Pairing a minibinder with the strand edge of a ubiquitin-like domain

An exposed β-strand offers backbone hydrogen bonds to a partner, but that partner must also accommodate the side chains around it. In this target, a ubiquitin-like domain-containing protein from Pteridaceae, those include aromatic rings, aliphatic groups and charges of both signs.

The target sequence is: MAMYIRVKRKRTTYFVHCDPSDTVLNLKTKLSCLTETPPNNQRLILMDSYHVLDDGRTLAQQQVENNAILALTLRKRDGYWEDIDIDMYNGHNVFDVDSN

The starting binder is: MEKILKIKIIFEDGEEDKIKILLPKESFKDIALKEYEEILKYDDNVKELELALKQENGEWKKVSKKSKSKITLKELEKLLKKLE

This is the structural model for those sequences.
Amino acid sequence: MAMYIRVKRKRTTYFVHCDPSDTVLNLKTKLSCLTETPPNNQRLILMDSYHVLDDGRTLAQQQVENNAILALTLRKRDGYWEDIDIDMYNGHNVFDVDSN
Amino acid sequence: MEKILKIKIIFEDGEEDKIKILLPKESFKDIALKEYEEILKYDDNVKELELALKQENGEWKKVSKKSKSKITLKELEKLLKKLE
């Protein structure tokens, strides 16, 4: 089955077709075509757990499932990472959907 | 053959959302419509849609544009059908 993930940064959503056996590095390589940013300047975070994905492990090994929402943060000039910043996020409050 | 589609979504207040899709060409419509539907639940004051495809030379080619108040899901579907 095809697997799709949603990668979000600021007001942009990137949709990427992938396979559970892909490594995170493979995913970042695909994302470099969309973000114009090399993989070593990308950090991906699962939004449901805040787990930072490791490049050398597969999506399946890190429990990235179909329709997962990932935050993308970029490496800043000082070498530190951006904070998570997802501007269109609040319309449905993805983190608070089950608080009721 | 995988293609890259960009959809720029411009709201009445001047804010801009973007959807970028790396998929086989025949998958663009379903993904784009689903995401646009979610965006409209958040803010339906969309005044402009601009669609572009990434060329082999790396540059974006604008392929469709729609400007009107409160652009609907059906109107995006019509723009996407032109890409088929």

All structures and changes in binding described here come from computer prediction, with nothing measured at the bench.

At the start, the binder's second strand pairs with the target from Arg11 to Phe15, and its first helix lies over target Tyr4 and Phe15. Mutations are always in the binder, and each design is made from and compared with the reference, the best design so far.

What happens with Ile31→Lys + Glu38→Arg, two helix mutations? Ile31 rests on target Tyr4 and Phe15, while Glu38 grazes target His92. Predicted affinity is lower, so the start remains the reference. The binder shifts, Lys31 loses the Phe15 contact, and Arg38 sits near target Arg6. Lost nonpolar packing and charge repulsion may both contribute.

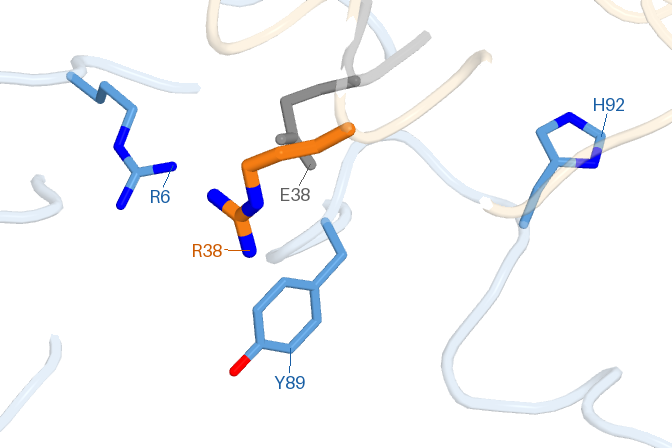
Glu38→Arg near target Arg6, Tyr89 and His92, with the old side chain gray, the new one orange and target residues blue. The close-ups each come from a single predicted structure, whose polar contacts are dashed; the text goes by what most predictions agree on, which may be fewer bonds.

How does Leu23→Ile + Glu38→Phe fare, given that Leu23, on the pairing strand, touches target Tyr4 and His17? Predicted affinity is far lower. Ile23 makes no lasting contact, Phe38 only brushes target Asn90, and the binder moves, breaking the salt bridge from its Glu35 to target Lys8. Neither side chain seems to find a surface to cover.

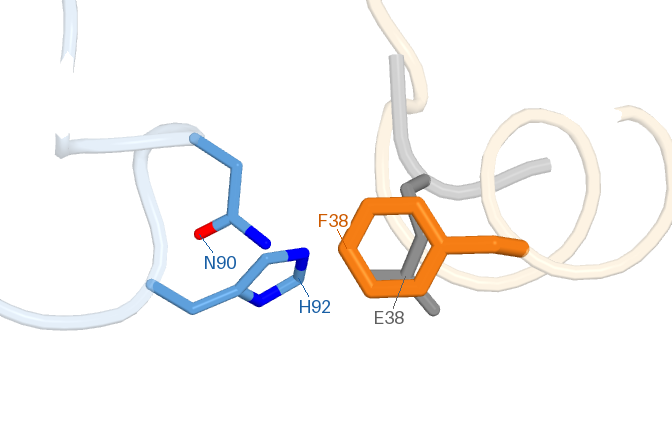
Glu38→Phe beside target Asn90 and His92.

What about Asp17→Trp + Glu35→Asp? Strand residue Asp17 pairs with target Arg11, and helix residue Glu35 meets target Lys8, Thr13 and Phe15. Predicted affinity is about the same, and the reference stays. Trp17 lies against target Arg11, Asp87 and Met88, while Asp35 forms salt bridges with target Arg6 and Lys8. These gains may offset the lost Arg11 salt bridge.

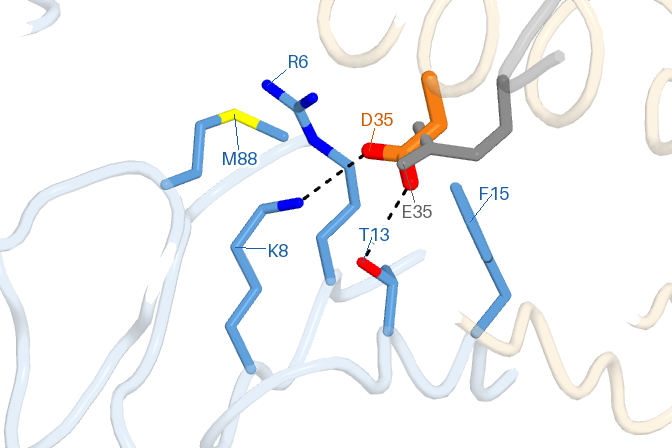
Glu35→Asp among target Arg6, Lys8, Thr13 and Phe15.

Does Glu16→Gln + Lys18→Asn make a difference? Both strand positions hydrogen-bond to target Arg11, and Lys18 also contacts target Thr12 and Thr13. Predicted affinity hardly moves, and neither mutation is kept. The new residues make the same contacts, probably because backbone bonds depend little on these side chains.

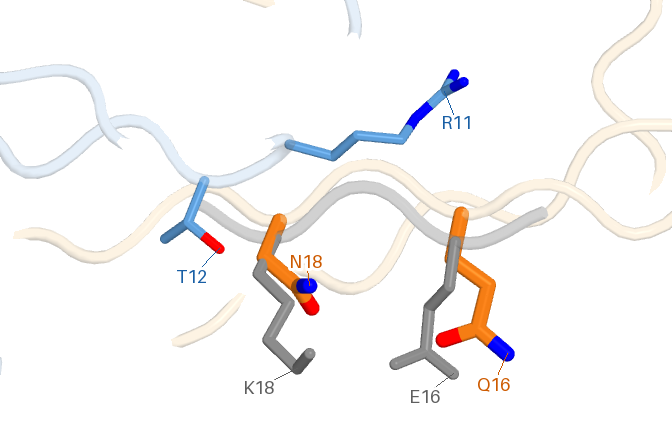
Glu16→Gln + Lys18→Asn beside target Arg11 and Thr12.

What follows from Leu22→Glu + Glu35→Phe? Leu22 pairs with the backbone of target Phe15 and leans on target Lys30 and Leu34, while Glu35 bridges to target Lys8. Predicted affinity is roughly unchanged, leaving the reference in place. Both new residues make only glancing contact, but the binder repositions and its Phe11 and Asp13 reach target Tyr89, which may compensate.

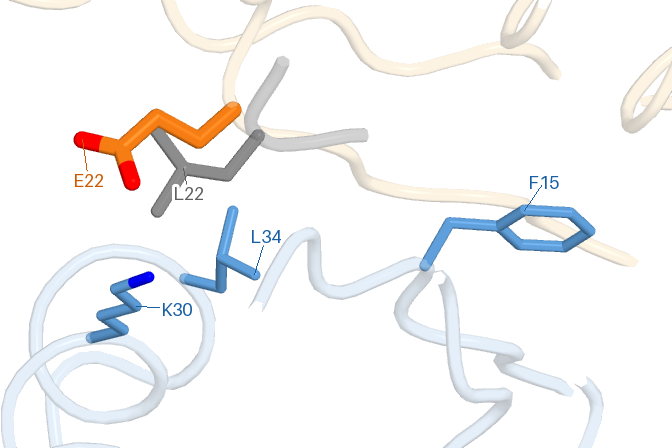
Leu22→Glu near target Phe15, Lys30 and Leu34.

What if Glu15→Asp + Ile21→Val shortens two strand residues that touch target Arg11 and Phe15, respectively? This design has lower predicted affinity. Both residues keep their partners, and although binder Leu23 leaves target Tyr4, the contacts do not clearly explain the drop.

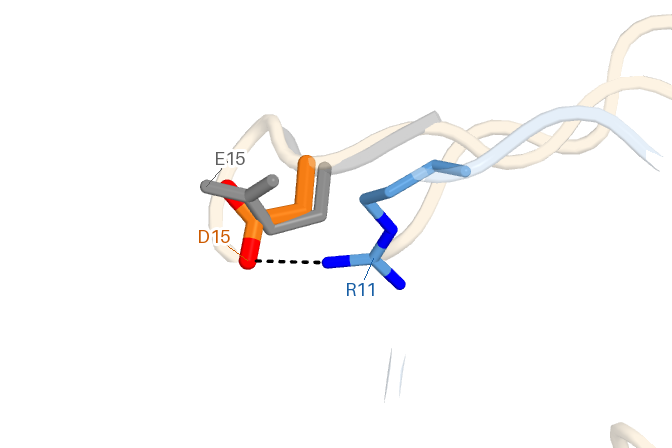
Glu15→Asp beside target Arg11.

How about Ile39→Phe + Lys54→Leu? Helix residue Ile39 has no consistent partner, while Lys54, on the third strand, hydrogen-bonds to the backbone of target Cys33. Predicted affinity comes out far lower. Neither new residue engages the target, and binder Ile19 loses target Phe15. Leucine's side chain cannot donate that hydrogen bond, but the bulkier Phe39 could also be responsible.

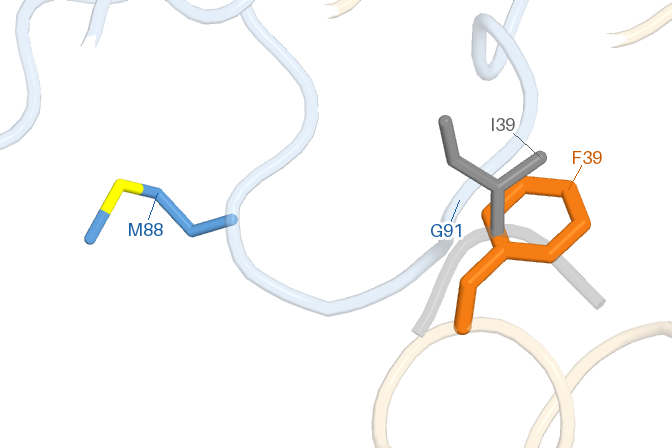
Ile39→Phe with target Met88 and Gly91.

What does Asp17→Arg + Glu38→Ser do, replacing the acids next to target Arg11 and His92? Predicted affinity is higher, and this design becomes the reference. Arg17 forms a salt bridge with target Asp87, despite lying against the like-charged Arg11. Ser38 touches target Tyr89, which also gains a hydrogen bond from binder Glu35. Engaging this target loop probably helps, though neither mutation can be credited alone.

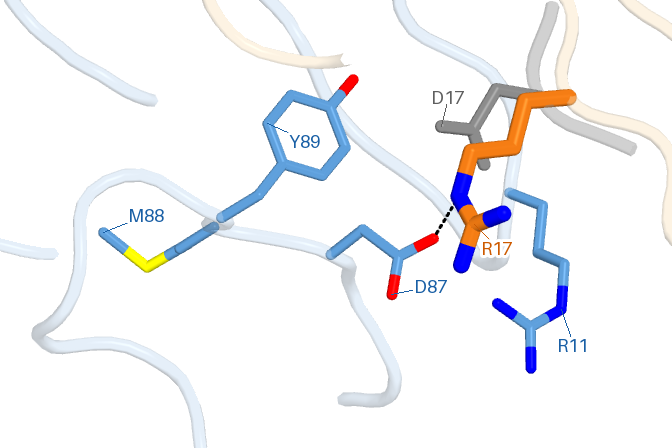
Asp17→Arg among target Arg11, Asp87 and Tyr89.

What comes of Lys20→Met? This mid-strand lysine lies across target Thr12 and Tyr14 and hydrogen-bonds to the backbone of target Leu34. The result is higher predicted affinity, so Met20 joins the reference. It keeps the strand pairing and nestles against all three residues. A flexible, uncharged chain appears to suit this largely nonpolar patch.

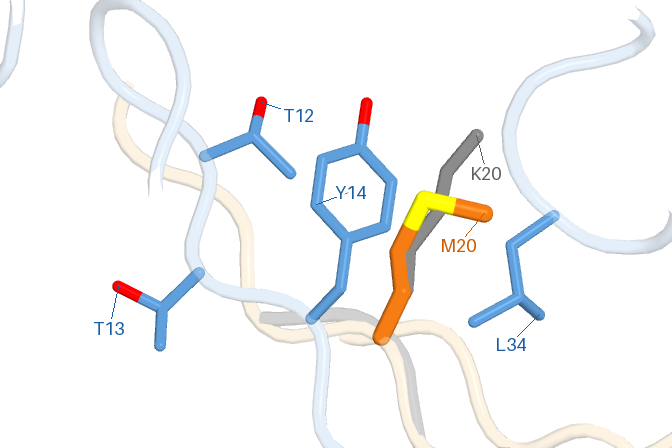
Lys20→Met against target Thr12, Tyr14 and Leu34.

What if Lys18→Glu + Glu35→Lys reverses two charges? Lys18 pairs with the target strand, and Glu35 now contacts target Arg6, Lys8, Thr13, Phe15 and Tyr89. Predicted affinity is much lower, and the binder shifts. Glu18 keeps the backbone bonds, but Lys35 loses the salt bridges to Arg6 and Lys8. Placing a positive charge near those basic residues is the likelier cause.

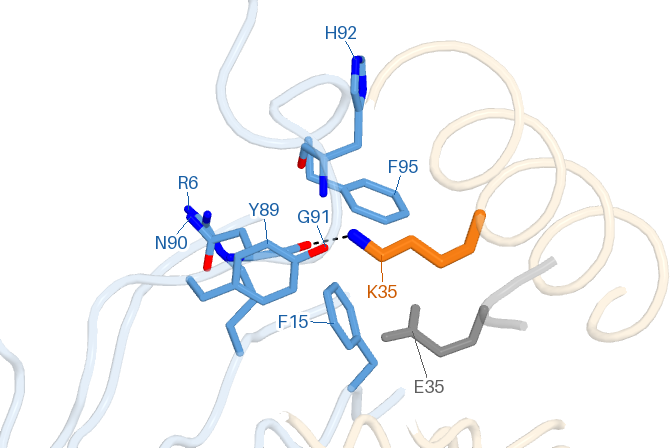
Glu35→Lys with target Arg6, Phe15, Tyr89, Asn90 and Phe95.

Where does Glu16→Trp + Glu35→Phe lead, with Glu16 only skimming target Arg11 and Glu35 holding that same network? Predicted affinity ends up far lower. Trp16 rests on Arg11, but Phe35 has no stable partner and binder Ile31 leaves target Tyr4 and Phe15. Phe35 was tolerated earlier alongside Glu22, so its cost may depend on the accompanying mutation or on the helix's newer contacts with target Tyr89.

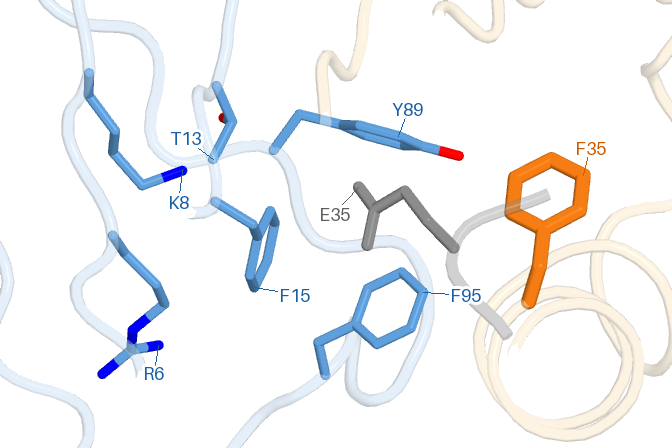
Glu35→Phe with target Arg6, Lys8, Phe15 and Tyr89.

How does the strand take Ile19→Phe + Met20→Trp? Ile19 touches target Phe15, and Met20 touches target Thr12, Tyr14 and Leu34. Much lower predicted affinity results. The rings keep the same partners, while binder Glu35 loses its hydrogen bond to target Tyr89. Crowding is plausible, but the contacts do not explain so large a loss.

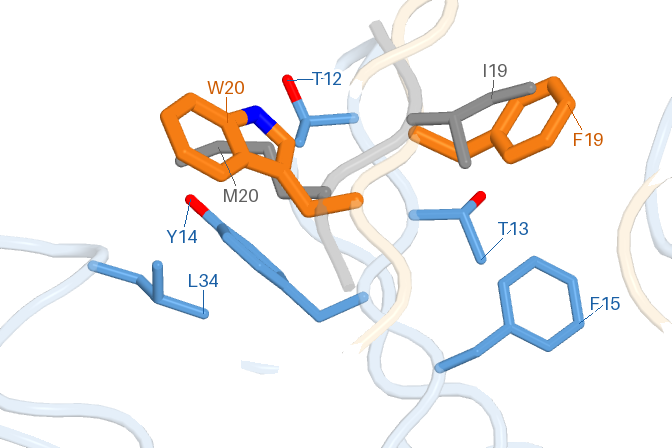
Ile19→Phe + Met20→Trp against target Thr12, Tyr14, Phe15 and Leu34.

What of Leu23→Met + Ser27→Phe? Leu23 has no lasting contact in this reference, and helix residue Ser27 just brushes target Tyr4. Predicted affinity is higher, and both mutations are carried forward. Met23 reaches target Tyr4, Phe15 and His17, and binder Leu22 adds a backbone bond to that histidine, extending the strand pairing. Phe27 has no regular target contact, so methionine seems the likelier contributor, though it is not tested alone.

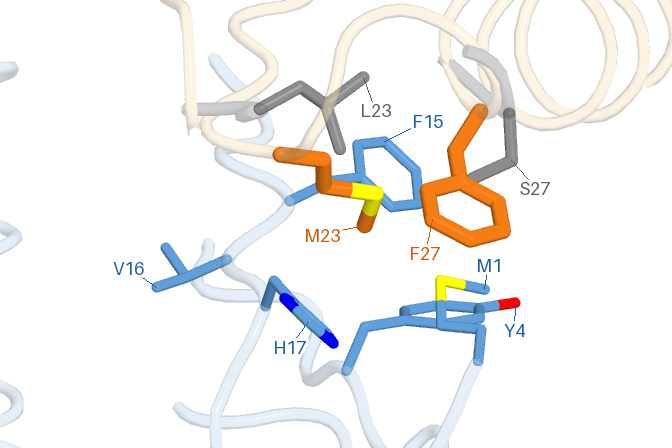
Leu23→Met + Ser27→Phe near target Tyr4, Phe15 and His17.

What happens with Pro24→Thr + Tyr42→Val, where the loop proline touches target His17 and the helix tyrosine touches target Tyr89? Predicted affinity is lower. Val42 still meets Tyr89, but Thr24 lets go of His17. Losing proline's contact and rigidity may matter, as may the smaller side chain at 42.

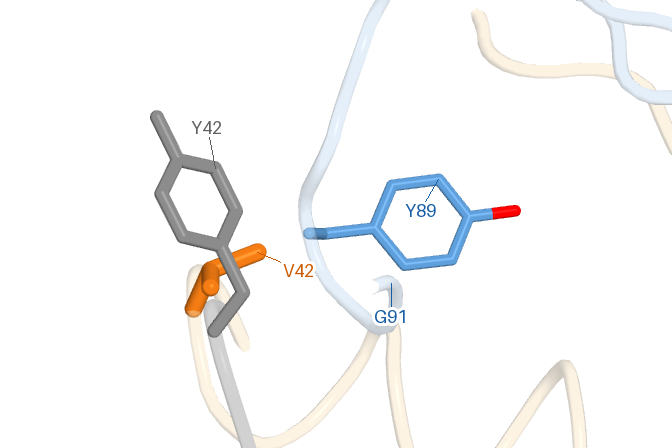
Tyr42→Val beside target Tyr89 and Gly91.

How does Met20→Leu + Tyr42→His compare, changing the residues on the target's Tyr14 patch and Tyr89? Predicted affinity is similar, and the reference stands. Leu20 covers target Tyr14 and Leu34, though no longer Thr12, and His42 stays on Tyr89. Both seem close enough in shape to substitute.

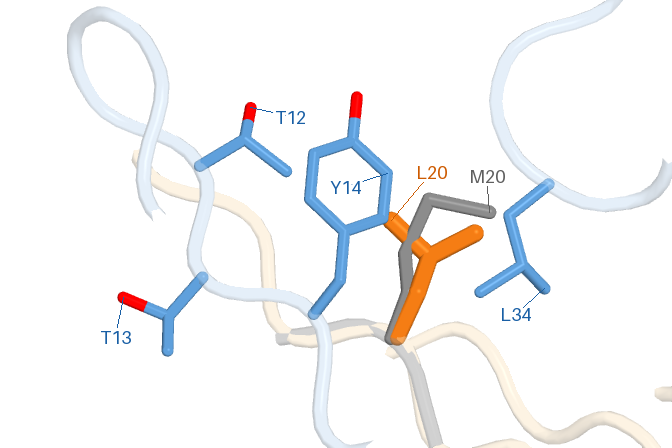
Met20→Leu with target Thr12, Tyr14 and Leu34.

What does Ile21→Gly do to a strand position resting on target Phe15? It gives lower predicted affinity. Gly21 scarcely reaches target Phe15 and Leu34. Removing the side chain probably costs packing, and glycine also tends to destabilize strands.

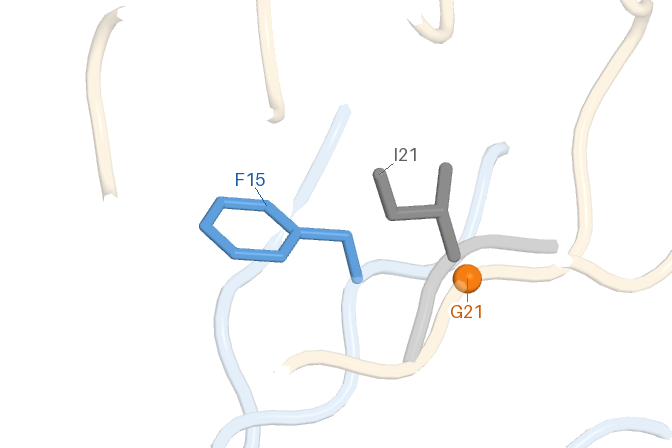
Ile21→Gly beside target Phe15.

What about Arg17→Lys + Ile31→Asp? Arg17 contacts target Arg11 and Asp87, and Ile31 covers target Tyr4 and Phe15. Predicted affinity is far lower, and the binder moves. Lys17 keeps the Asp87 salt bridge, but Asp31 only grazes Tyr4. As with lysine earlier, a charge at position 31 seems ill suited to this aromatic surface.

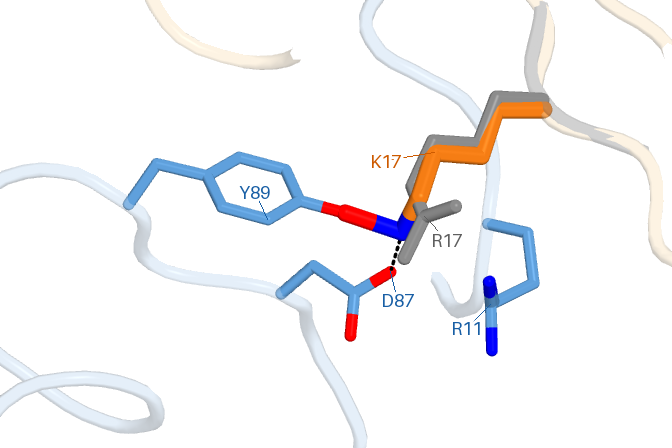
Arg17→Lys among target Arg11, Asp87 and Tyr89.

The best design overall carries Asp17→Arg + Lys20→Met + Leu23→Met + Ser27→Phe + Glu38→Ser. Its interface is confidently modelled, and its predicted affinity is far higher than that of the start.

Its sequence is: MEKILKIKIIFEDGEERKIMILMPKEFFKDIALKEYESILKYDDNVKELELALKQENGEWKKVSKKSKSKITLKELEKLLKKLE

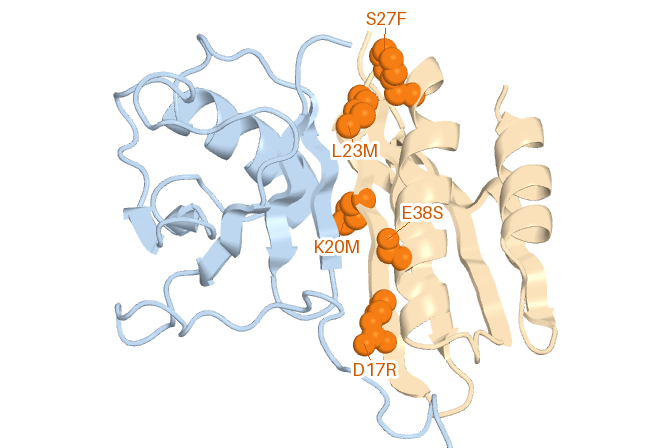
The final complex, with the target pale blue, the binder pale orange and side chains that differ from the start as orange spheres.

Against this target, the predictions favor a strand paired along target Arg11 to His17 and lined with moderately sized nonpolar side chains. In the binder, that means isoleucines at 19 and 21 on target Phe15, methionine or leucine at 20 against target Tyr14 and Leu34, and Met23 and Pro24 at target His17. The helix does best with a nonpolar residue at 31 and an acid at 35. Binder Arg17 and a small Ser38, tested together, engage the target's loop at Asp87 and Tyr89. The predictions disfavor glycine at 21 and, on the evidence of paired mutations, a charge at 31, lysine at 35, bulky residues at 38 and large rings at both 19 and 20.